# A minibinder on the strands of a PPM-type phosphatase domain

The binder covers a surface made mostly of β-strands, with a short stretch of loop alongside, on a PPM-type phosphatase domain-containing protein from Pentapetalae. Hydrophobic side chains lie among charged ones there, and one target strand offers its backbone for pairing with the 64-residue minibinder.

Target sequence: MLLSSWEASFVKSFKEIDEELSLDSSIDSFCSGSTAVTMIKQGDHLVIANLGDSRAVLCTRGQKNQPVPIQLTVDLKPNIKSEADRIKKCKGRVFAMDEEPEVFRVWLPDENCPGLAMARAFGDFCLKDYGLISTPEVSYRKLTPDDEFVVLATDGVRVK

Starting binder: MLEAFDLKNNKFPLKELKEDEDDDGTTEYALKRINDDGDEVVTYMKFDKDGDVVSMTEEIYKKQ

The two are predicted to dock like this:
């Protein structure tokens, strides 16, 4: 399968997951949601799909053969310009509360809620009309012999 | 939740060992694998409270 075909497949799959979540009455997803990171290895190519602030971190080798971490994903925070522009265009708001000036959040047009600290997620359907999306960011890496393992981390790793 | 994939052997490592030192909010994981020489390699990864990697070290235990 071509690498560009993996991107299209991830985008479609994430949209379908979010749609299934919206229809599942057993899960309250209107003001709650989740982020995700996943990967596919095909030969010596790595394809990573990231939704939100989950992470993929590669362990590789430096010039002195020491282990070196490389983060393969970007946390999709609301204050990233392209994310903020999308949210504002859709009438959502992006700002940080005075108590947490470094934590930018997504807010409804007319209320200071829910205060979501990420710009892409499954669920959180109260914000889906206001620029929150379930489209993953897909990235590619051609693996080298120095690349040894990848860790995938979700909110469980940085809980609390 | 942390999961690790071994790119050399196309499999997940057997077991991560977690030792939390929560005084400063950091978390440490130990990831075990077997290298091409048959030696056990353990990589220690420490994450800060924001989830950033702040150290990565390794120990190699030679096959006897």
């Amino acid at each position: 399968m071509l690498l560009s075909s993996w991107e299209a497949s991830f985008v479609k799959s994430f949209k379908e997951i979010d749609e299934e979540l919206s229809l599942d009455s057993s899960i309250d997803s209107f003001c709650s949601g989740s982020t995700a990171v996943t990967m596919i290895k095909q030969g010596d190519h790595l394809v990573i799909a990231n939704l939100g602030d989950s992470r993929a971190v590669l362990c590789t080798r430096g010039q002195k053969n020491q282990p070196v971490p490389i983060q393969l994903t970007v946390d999709l925070k609301p204050n990233i310009k392209s994310e903020a522009d999308r949210i504002k265009k859709c009438k959502g708001r992006v700002f940080a509360m005075d108590e947490e000036p470094e934590v930018f959040r997504v807010w409804l047009p007319d209320e200071n809620c829910p205060g979501l600290a990420m710009a892409r997620a499954f669920g959180d359907f109260c914000l889906k009309d206001y620029g929150l999306i379930s489209t993953p960011e897909v990235s590619y890496r051609k693996l080298t012999p120095d690349d040894e393992f990848v860790v995938l981390a979700t909110d469980g790793v940085r809980v609390k | 939740m942390l999961e690790a994939f071994d790119l050399k052997n196309n499999k997940f490592p057997l077991k991560e060992l977690k030792e939390d030192e929560d005084d400063d909010g950091t978390t440490e994981y130990a990831l075990k694998r077997i290298n091409d020489d048959g030696d056990e390699v353990v990589t220690y990864m420490k994450f800060d409270k924001d989830g950033d990697v702040v150290s990565m070290t390794e120990e190699i235990y030679k096959k006897q």

All structures and outcomes here come from computation, and none has been measured in an experiment. Each step mutates the running best, initially the starting binder, and is compared with it.

## The sheet face and the paired strand

Problem 1. How does the binder fare with Lys49 to His in a loop and Glu58 to Tyr in its last strand?

Solution. The pair gives a predicted loss and is dropped. Lys49 only grazes target Arg158, and histidine finds no lasting contact. Tyr58 lies against target Arg61, Asn65, Gln66 and Pro67 but cannot form glutamate's salt bridge to Arg61. Binder Arg33 also leaves target Phe149. The missing bridge is a plausible cause, though this step cannot separate the mutations.

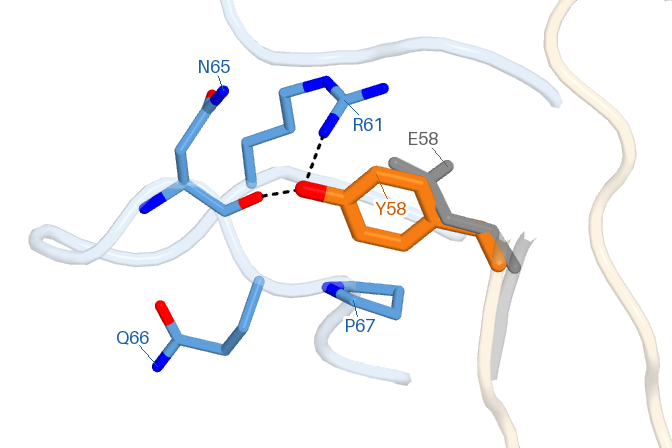
Glu58 to Tyr near target Arg61, Asn65, Gln66 and Pro67, with the old side chain gray, the new one orange and target residues blue. Throughout, dashed lines are the polar contacts of just the one model drawn; the text goes by what most predictions agree on, which may be fewer bonds.

Problem 2. What follows from two binder loop mutations, Lys8 to Arg and Asp50 to Glu?

Solution. Predicted binding is essentially unchanged, and neither is kept. Arg8 retains the hydrogen bond to the backbone of target Pro145 and adds a salt bridge to Glu148, while binder Phe5 gains contact with target Leu152. However, position 50 loses its backbone hydrogen bond to target Arg55, and binder Leu7 and Asn10 disengage from target Lys41. These changes may cancel.

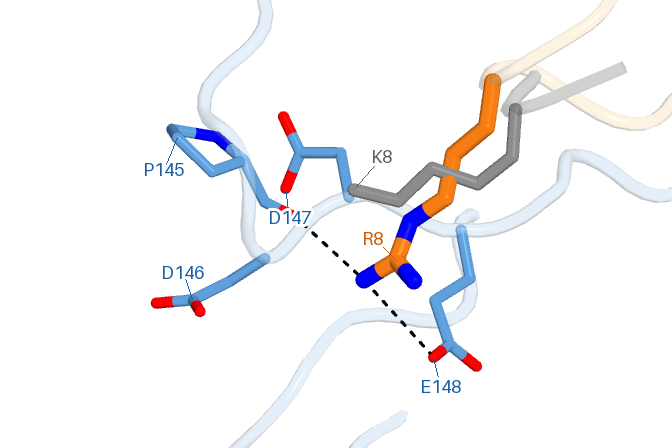
Lys8 to Arg beside target Pro145, Asp146, Asp147 and Glu148.

Problem 3. What does Phe47 to Trp do in the binder's fifth strand?

Solution. It is predicted to stabilize the complex, and this design becomes the running best. Phenylalanine has no consistent contact with the target, whereas tryptophan rests on target Val57, Val151, Ala153 and Val157. The larger ring probably spans a gap and buries hydrophobic surface that the smaller one cannot reach.

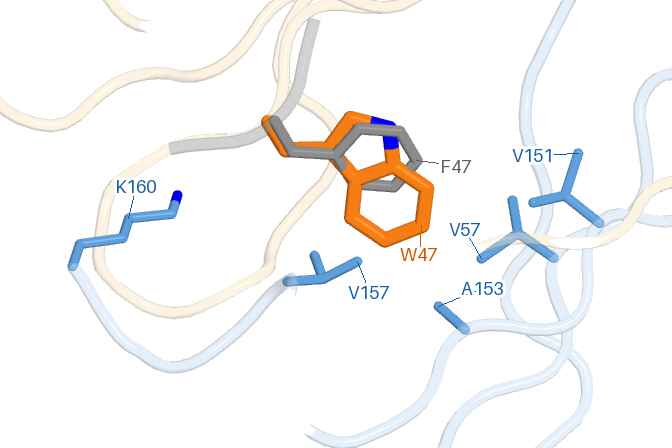
Phe47 to Trp with target Val57, Val151, Ala153, Val157 and Lys160.

Problem 4. Does Asp6 to Glu, in the binder's first strand, make a difference?

Solution. The variant scores level with the running best and is set aside. Either acid merely brushes target Glu148 and Phe149, so the extra length finds no partner. Binder Met1 loses a hydrogen bond to target Thr154 and binder Lys8 stops leaning on Glu148, without evident cost.

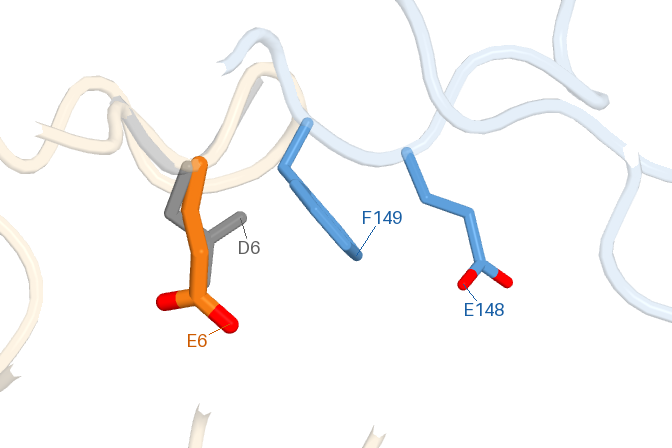
Asp6 to Glu near target Glu148 and Phe149.

## Phe149 and the charged flanks

Problem 5. What is the effect of Pro13 to Leu in a binder loop?

Solution. Predicted binding is improved, and Leu13 joins Trp47 in the running best. Proline makes no stable contact, but leucine reaches target Phe149, and binder Met45 settles against that ring too. Better burial of the aromatic side chain seems to outweigh the packing lost between binder Lys8 and target Glu148, and between binder Val53 and target Val57.

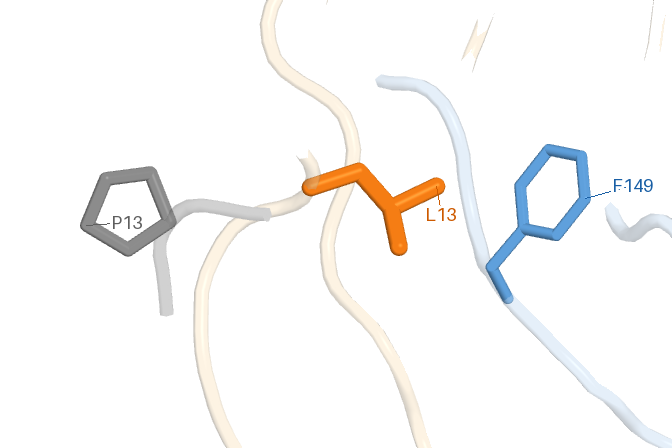
Pro13 to Leu beside target Phe149, with the old binder overlaid on the new pose.

Problem 6. How does Asn10 to Asp, in the binder's second strand, compare?

Solution. There is no clear predicted gain or loss, so asparagine stays. Its hydrogen bond to target Lys41 becomes a salt bridge. A charged pair need not beat a neutral hydrogen bond, perhaps because charges cost more to draw out of water.

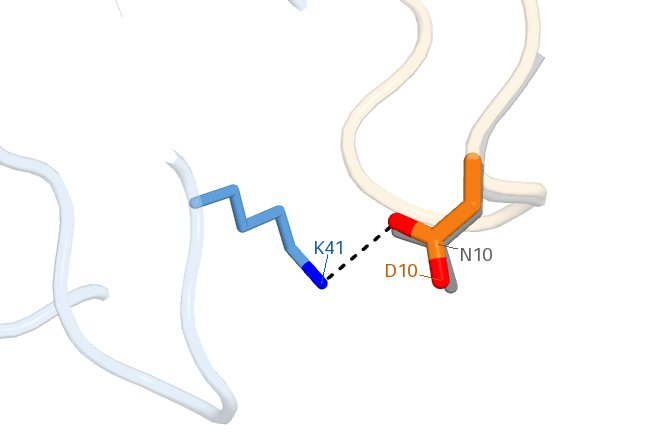
Asn10 to Asp facing target Lys41.

Problem 7. What happens with Glu58 to Leu in the binder's last strand?

Solution. This mutation is predicted to destabilize the complex and is discarded. Leucine still touches target Pro67 and removes a like-charge approach to target Glu148, but it gives up the salt bridge to Arg61. Binder Met56 also loses target Val68. Tyrosine in step 1 lacks the same bridge, which suggests that the charge matters more here than packing.

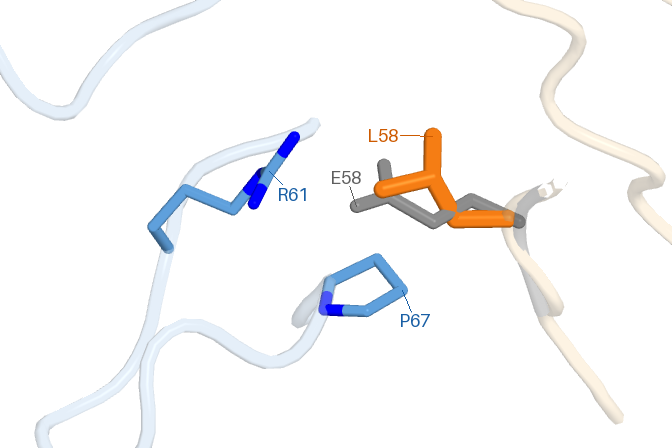
Glu58 to Leu near target Arg61 and Pro67.

Problem 8. How does the binder's first strand respond to Phe5 to Tyr?

Solution. Predicted binding holds steady, and Phe5 remains. Both rings lie on target Met39, and the backbone pairing with target Val150 persists. The added hydroxyl gains no partner on the target. Binder Val53 regains target Val57, a contact that also returns with several unrelated mutations and so says little about any of them.

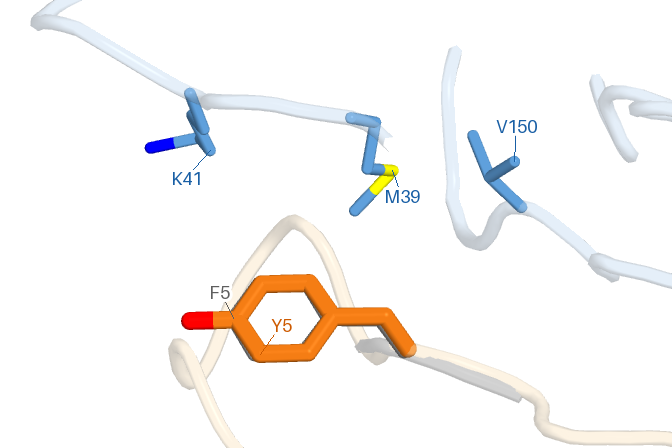
Phe5 to Tyr with target Met39, Lys41 and Val150.

## Binder loops and the sheet between them

Problem 9. What comes of Gly51 to Ser together with Val53 to Ala, both in the binder's last loop?

Solution. The result is a large predicted loss, and both are rejected. Position 51 loses its backbone hydrogen bond to target Arg55, and the shorter Ala53 no longer reaches target Pro69. Binder Trp47 and Asp52 now press on Arg55, with Asp52 near the like charge of target Asp75. Binder Met45 and Met56 lose target Phe149 and Val68, respectively. The loop may need glycine's backbone freedom, valine's bulk or both.

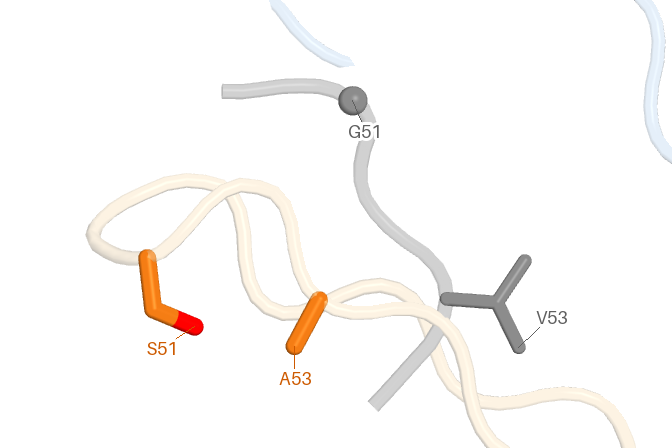
Gly51 to Ser and Val53 to Ala, with the old binder overlaid on the new pose and no target residue near enough to draw.

Problem 10. Does Asn35 to Asp, in the binder's fourth strand, change anything?

Solution. The design scores about the same and is not kept. Neither side chain engages the target, so the new charge has no apparent partner there.

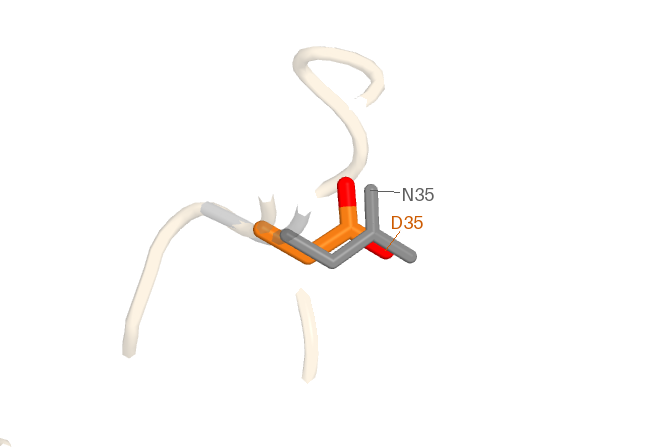
Asn35 to Asp, with no target residue near enough to draw.

Problem 11. What does Leu13 to Tyr do in its binder loop?

Solution. Predicted binding is reduced, so leucine stays. Tyrosine fails to maintain leucine's contact with target Phe149. Since proline also misses that ring, the position seems to depend on fit, which a large aromatic side chain does not guarantee.

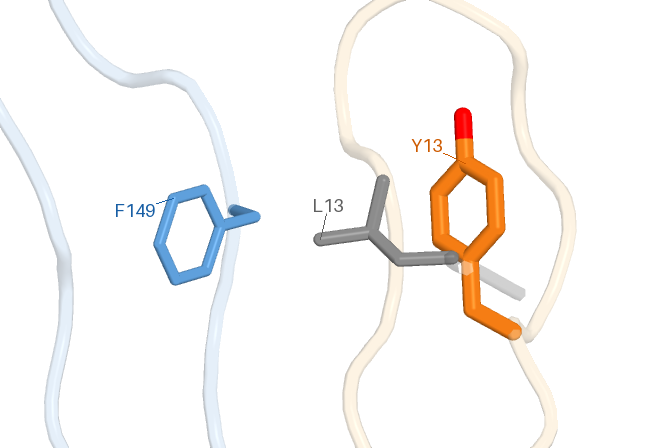
Leu13 to Tyr near target Phe149.

Problem 12. How does Thr43 to Ser fare in the binder's fifth strand?

Solution. It is neutral in the prediction, and threonine is retained. Serine still touches target Phe149, suggesting that threonine's methyl group contributes little.

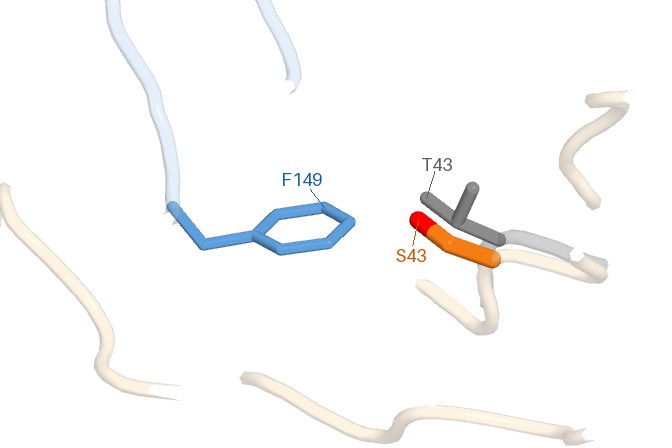
Thr43 to Ser beside target Phe149.

## The pocket by Lys41 and its surroundings

Problem 13. What follows from Leu7 to Phe, just after the binder's first strand?

Solution. Predicted binding barely moves, and the running best stands. Leucine already nestles among target Lys41, Leu143 and Asp147 through Val150, pairing its backbone with Glu148. Phenylalanine keeps all this and also reaches target Leu46 and Leu58. Meanwhile, binder Lys8 loses its hydrogen bond to target Pro145 and binder Met45 leaves Phe149, possibly offsetting the fuller pocket.

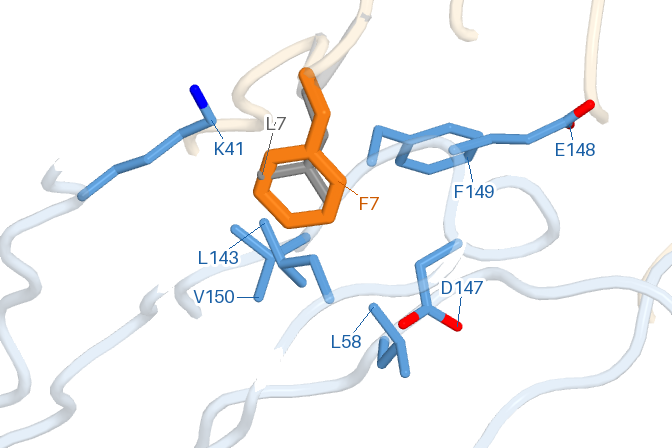
Leu7 to Phe among target Lys41, Leu58, Leu143, Asp147, Glu148, Phe149 and Val150.

Problem 14. How do Thr26 to Ile, in a binder loop, and Leu31 to Ile, in its fourth strand, perform together?

Solution. The pair scores above the running best, and both are carried forward. Position 26 stays clear of the target, position 31 touches target Phe149 before and after, and binder Val53 regains target Val57. These contacts do not explain the gain. Isoleucine's preference for strands might help at position 31, but neither mutation is tested alone.

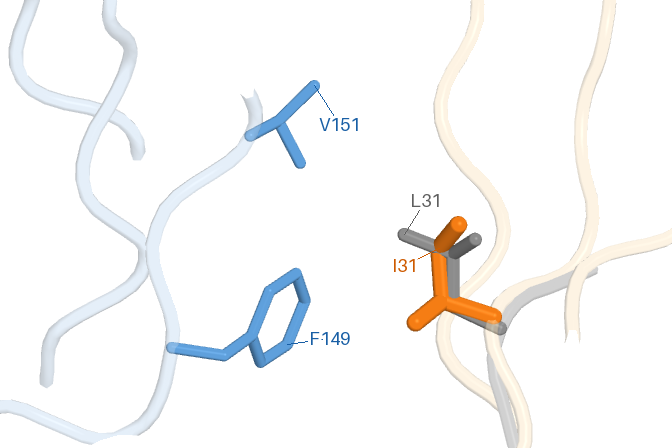
Leu31 to Ile with target Phe149 and Val151.

Problem 15. What happens when binder Asn10 to Asp is combined with the loop mutation Asp36 to Glu?

Solution. Predicted binding is unchanged, and neither is adopted. Asp10 again trades a hydrogen bond for a salt bridge to target Lys41, this time also packing against it. Position 36 is out of contact with either acid. The result agrees with step 6.

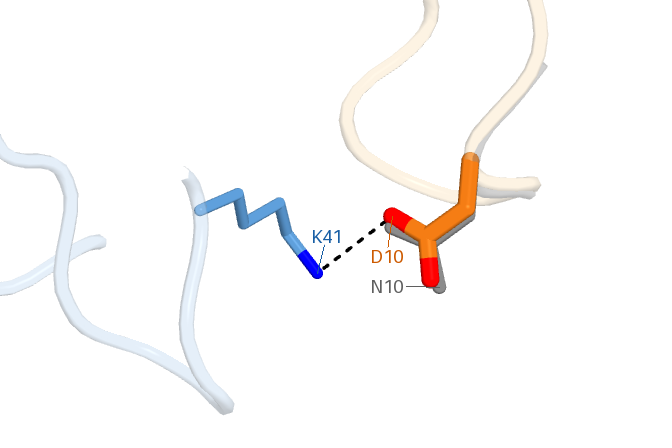
Asn10 to Asp next to target Lys41.

Problem 16. What is the result of Phe5 to Tyr with Lys18 to Leu, in the binder's first and third strands?

Solution. The design roughly ties with the running best, which stays. Tyr5 preserves the contacts with target Met39 and Val150. Position 18 does not engage the target as lysine or leucine, so the added hydrophobicity covers no target surface.

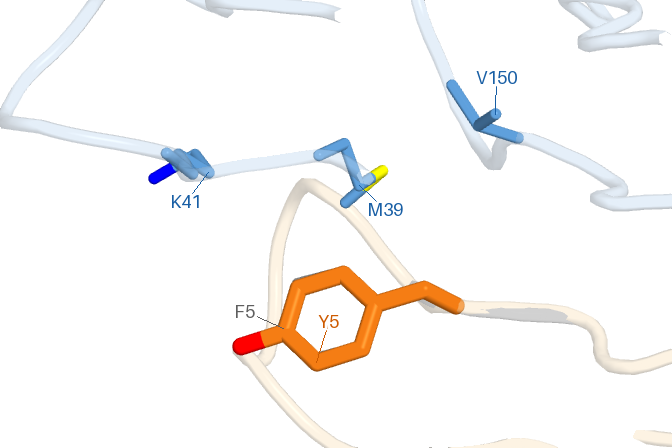
Phe5 to Tyr beside target Met39, Lys41 and Val150.

Problem 17. And what of Phe5 to Tyr with Lys32 to Tyr, in the binder's first and fourth strands?

Solution. No appreciable change is predicted, and the pair is left out. Tyr5 again mirrors phenylalanine at target Met39 and Val150, while position 32 contacts the target with neither residue. Neighbors along a strand point opposite ways, which may be why Ile31 meets the target and position 32 does not.

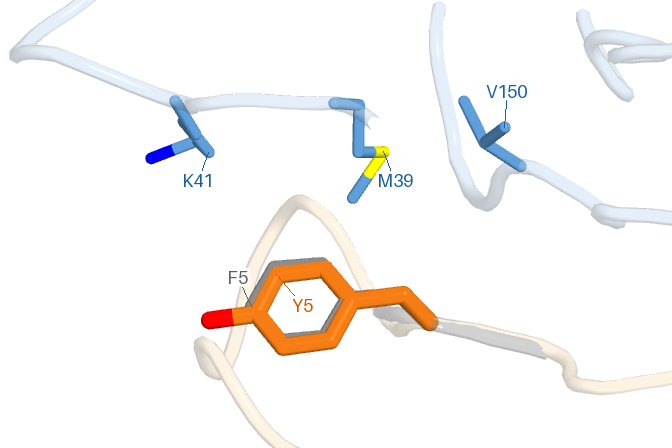
Phe5 to Tyr shown with target Met39, Lys41 and Val150.

## The whole interface

The overall best is the design from step 14, carrying Pro13 to Leu, Thr26 to Ile, Leu31 to Ile and Phe47 to Trp. It scores far above the starting binder, and its interface is predicted with confidence.

Final binder: MLEAFDLKNNKFLLKELKEDEDDDGITEYAIKRINDDGDEVVTYMKWDKDGDVVSMTEEIYKKQ

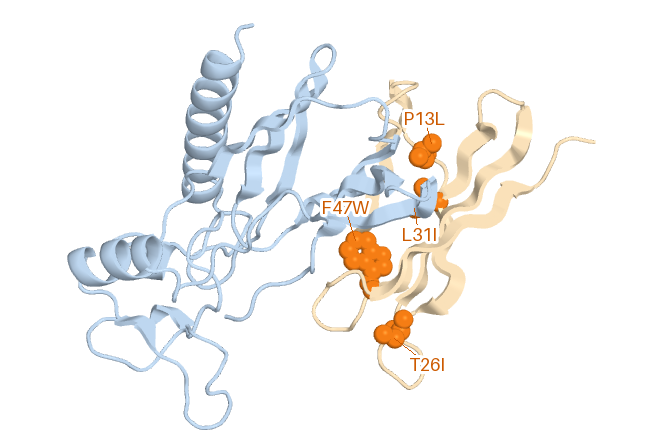
The final complex, with the target pale blue, the binder pale orange and side chains that differ from the start as orange spheres.

The predictions favor a binder that pairs its backbone with the target's strand, through binder Met1, Glu3, Phe5 and Leu7 opposite target Thr154, Leu152, Val150 and Glu148. Binder position 5 accepts phenylalanine or tyrosine, position 7 leucine or phenylalanine, and position 10 asparagine or aspartate.

On the hydrophobic face, they favor tryptophan at binder position 47, over target Val57, Val151 and Ala153, and leucine at position 13, joining binder Ile31 and Thr43 around target Phe149. Ile26 and Ile31 are supported only as a pair. Binder Met45 and Met56 cover target Val151 and the area around Pro67, though neither is varied.

At the rim, the predictions favor glutamate at binder position 58 for target Arg61, and a loop that keeps Gly51 and Asp52 against target Arg55 and Val53 against Pro69. They argue against an uncharged residue at 58, tyrosine at 13, and serine at 51 combined with alanine at 53. Extra salt bridges at positions 8 and 10 bring no clear predicted benefit.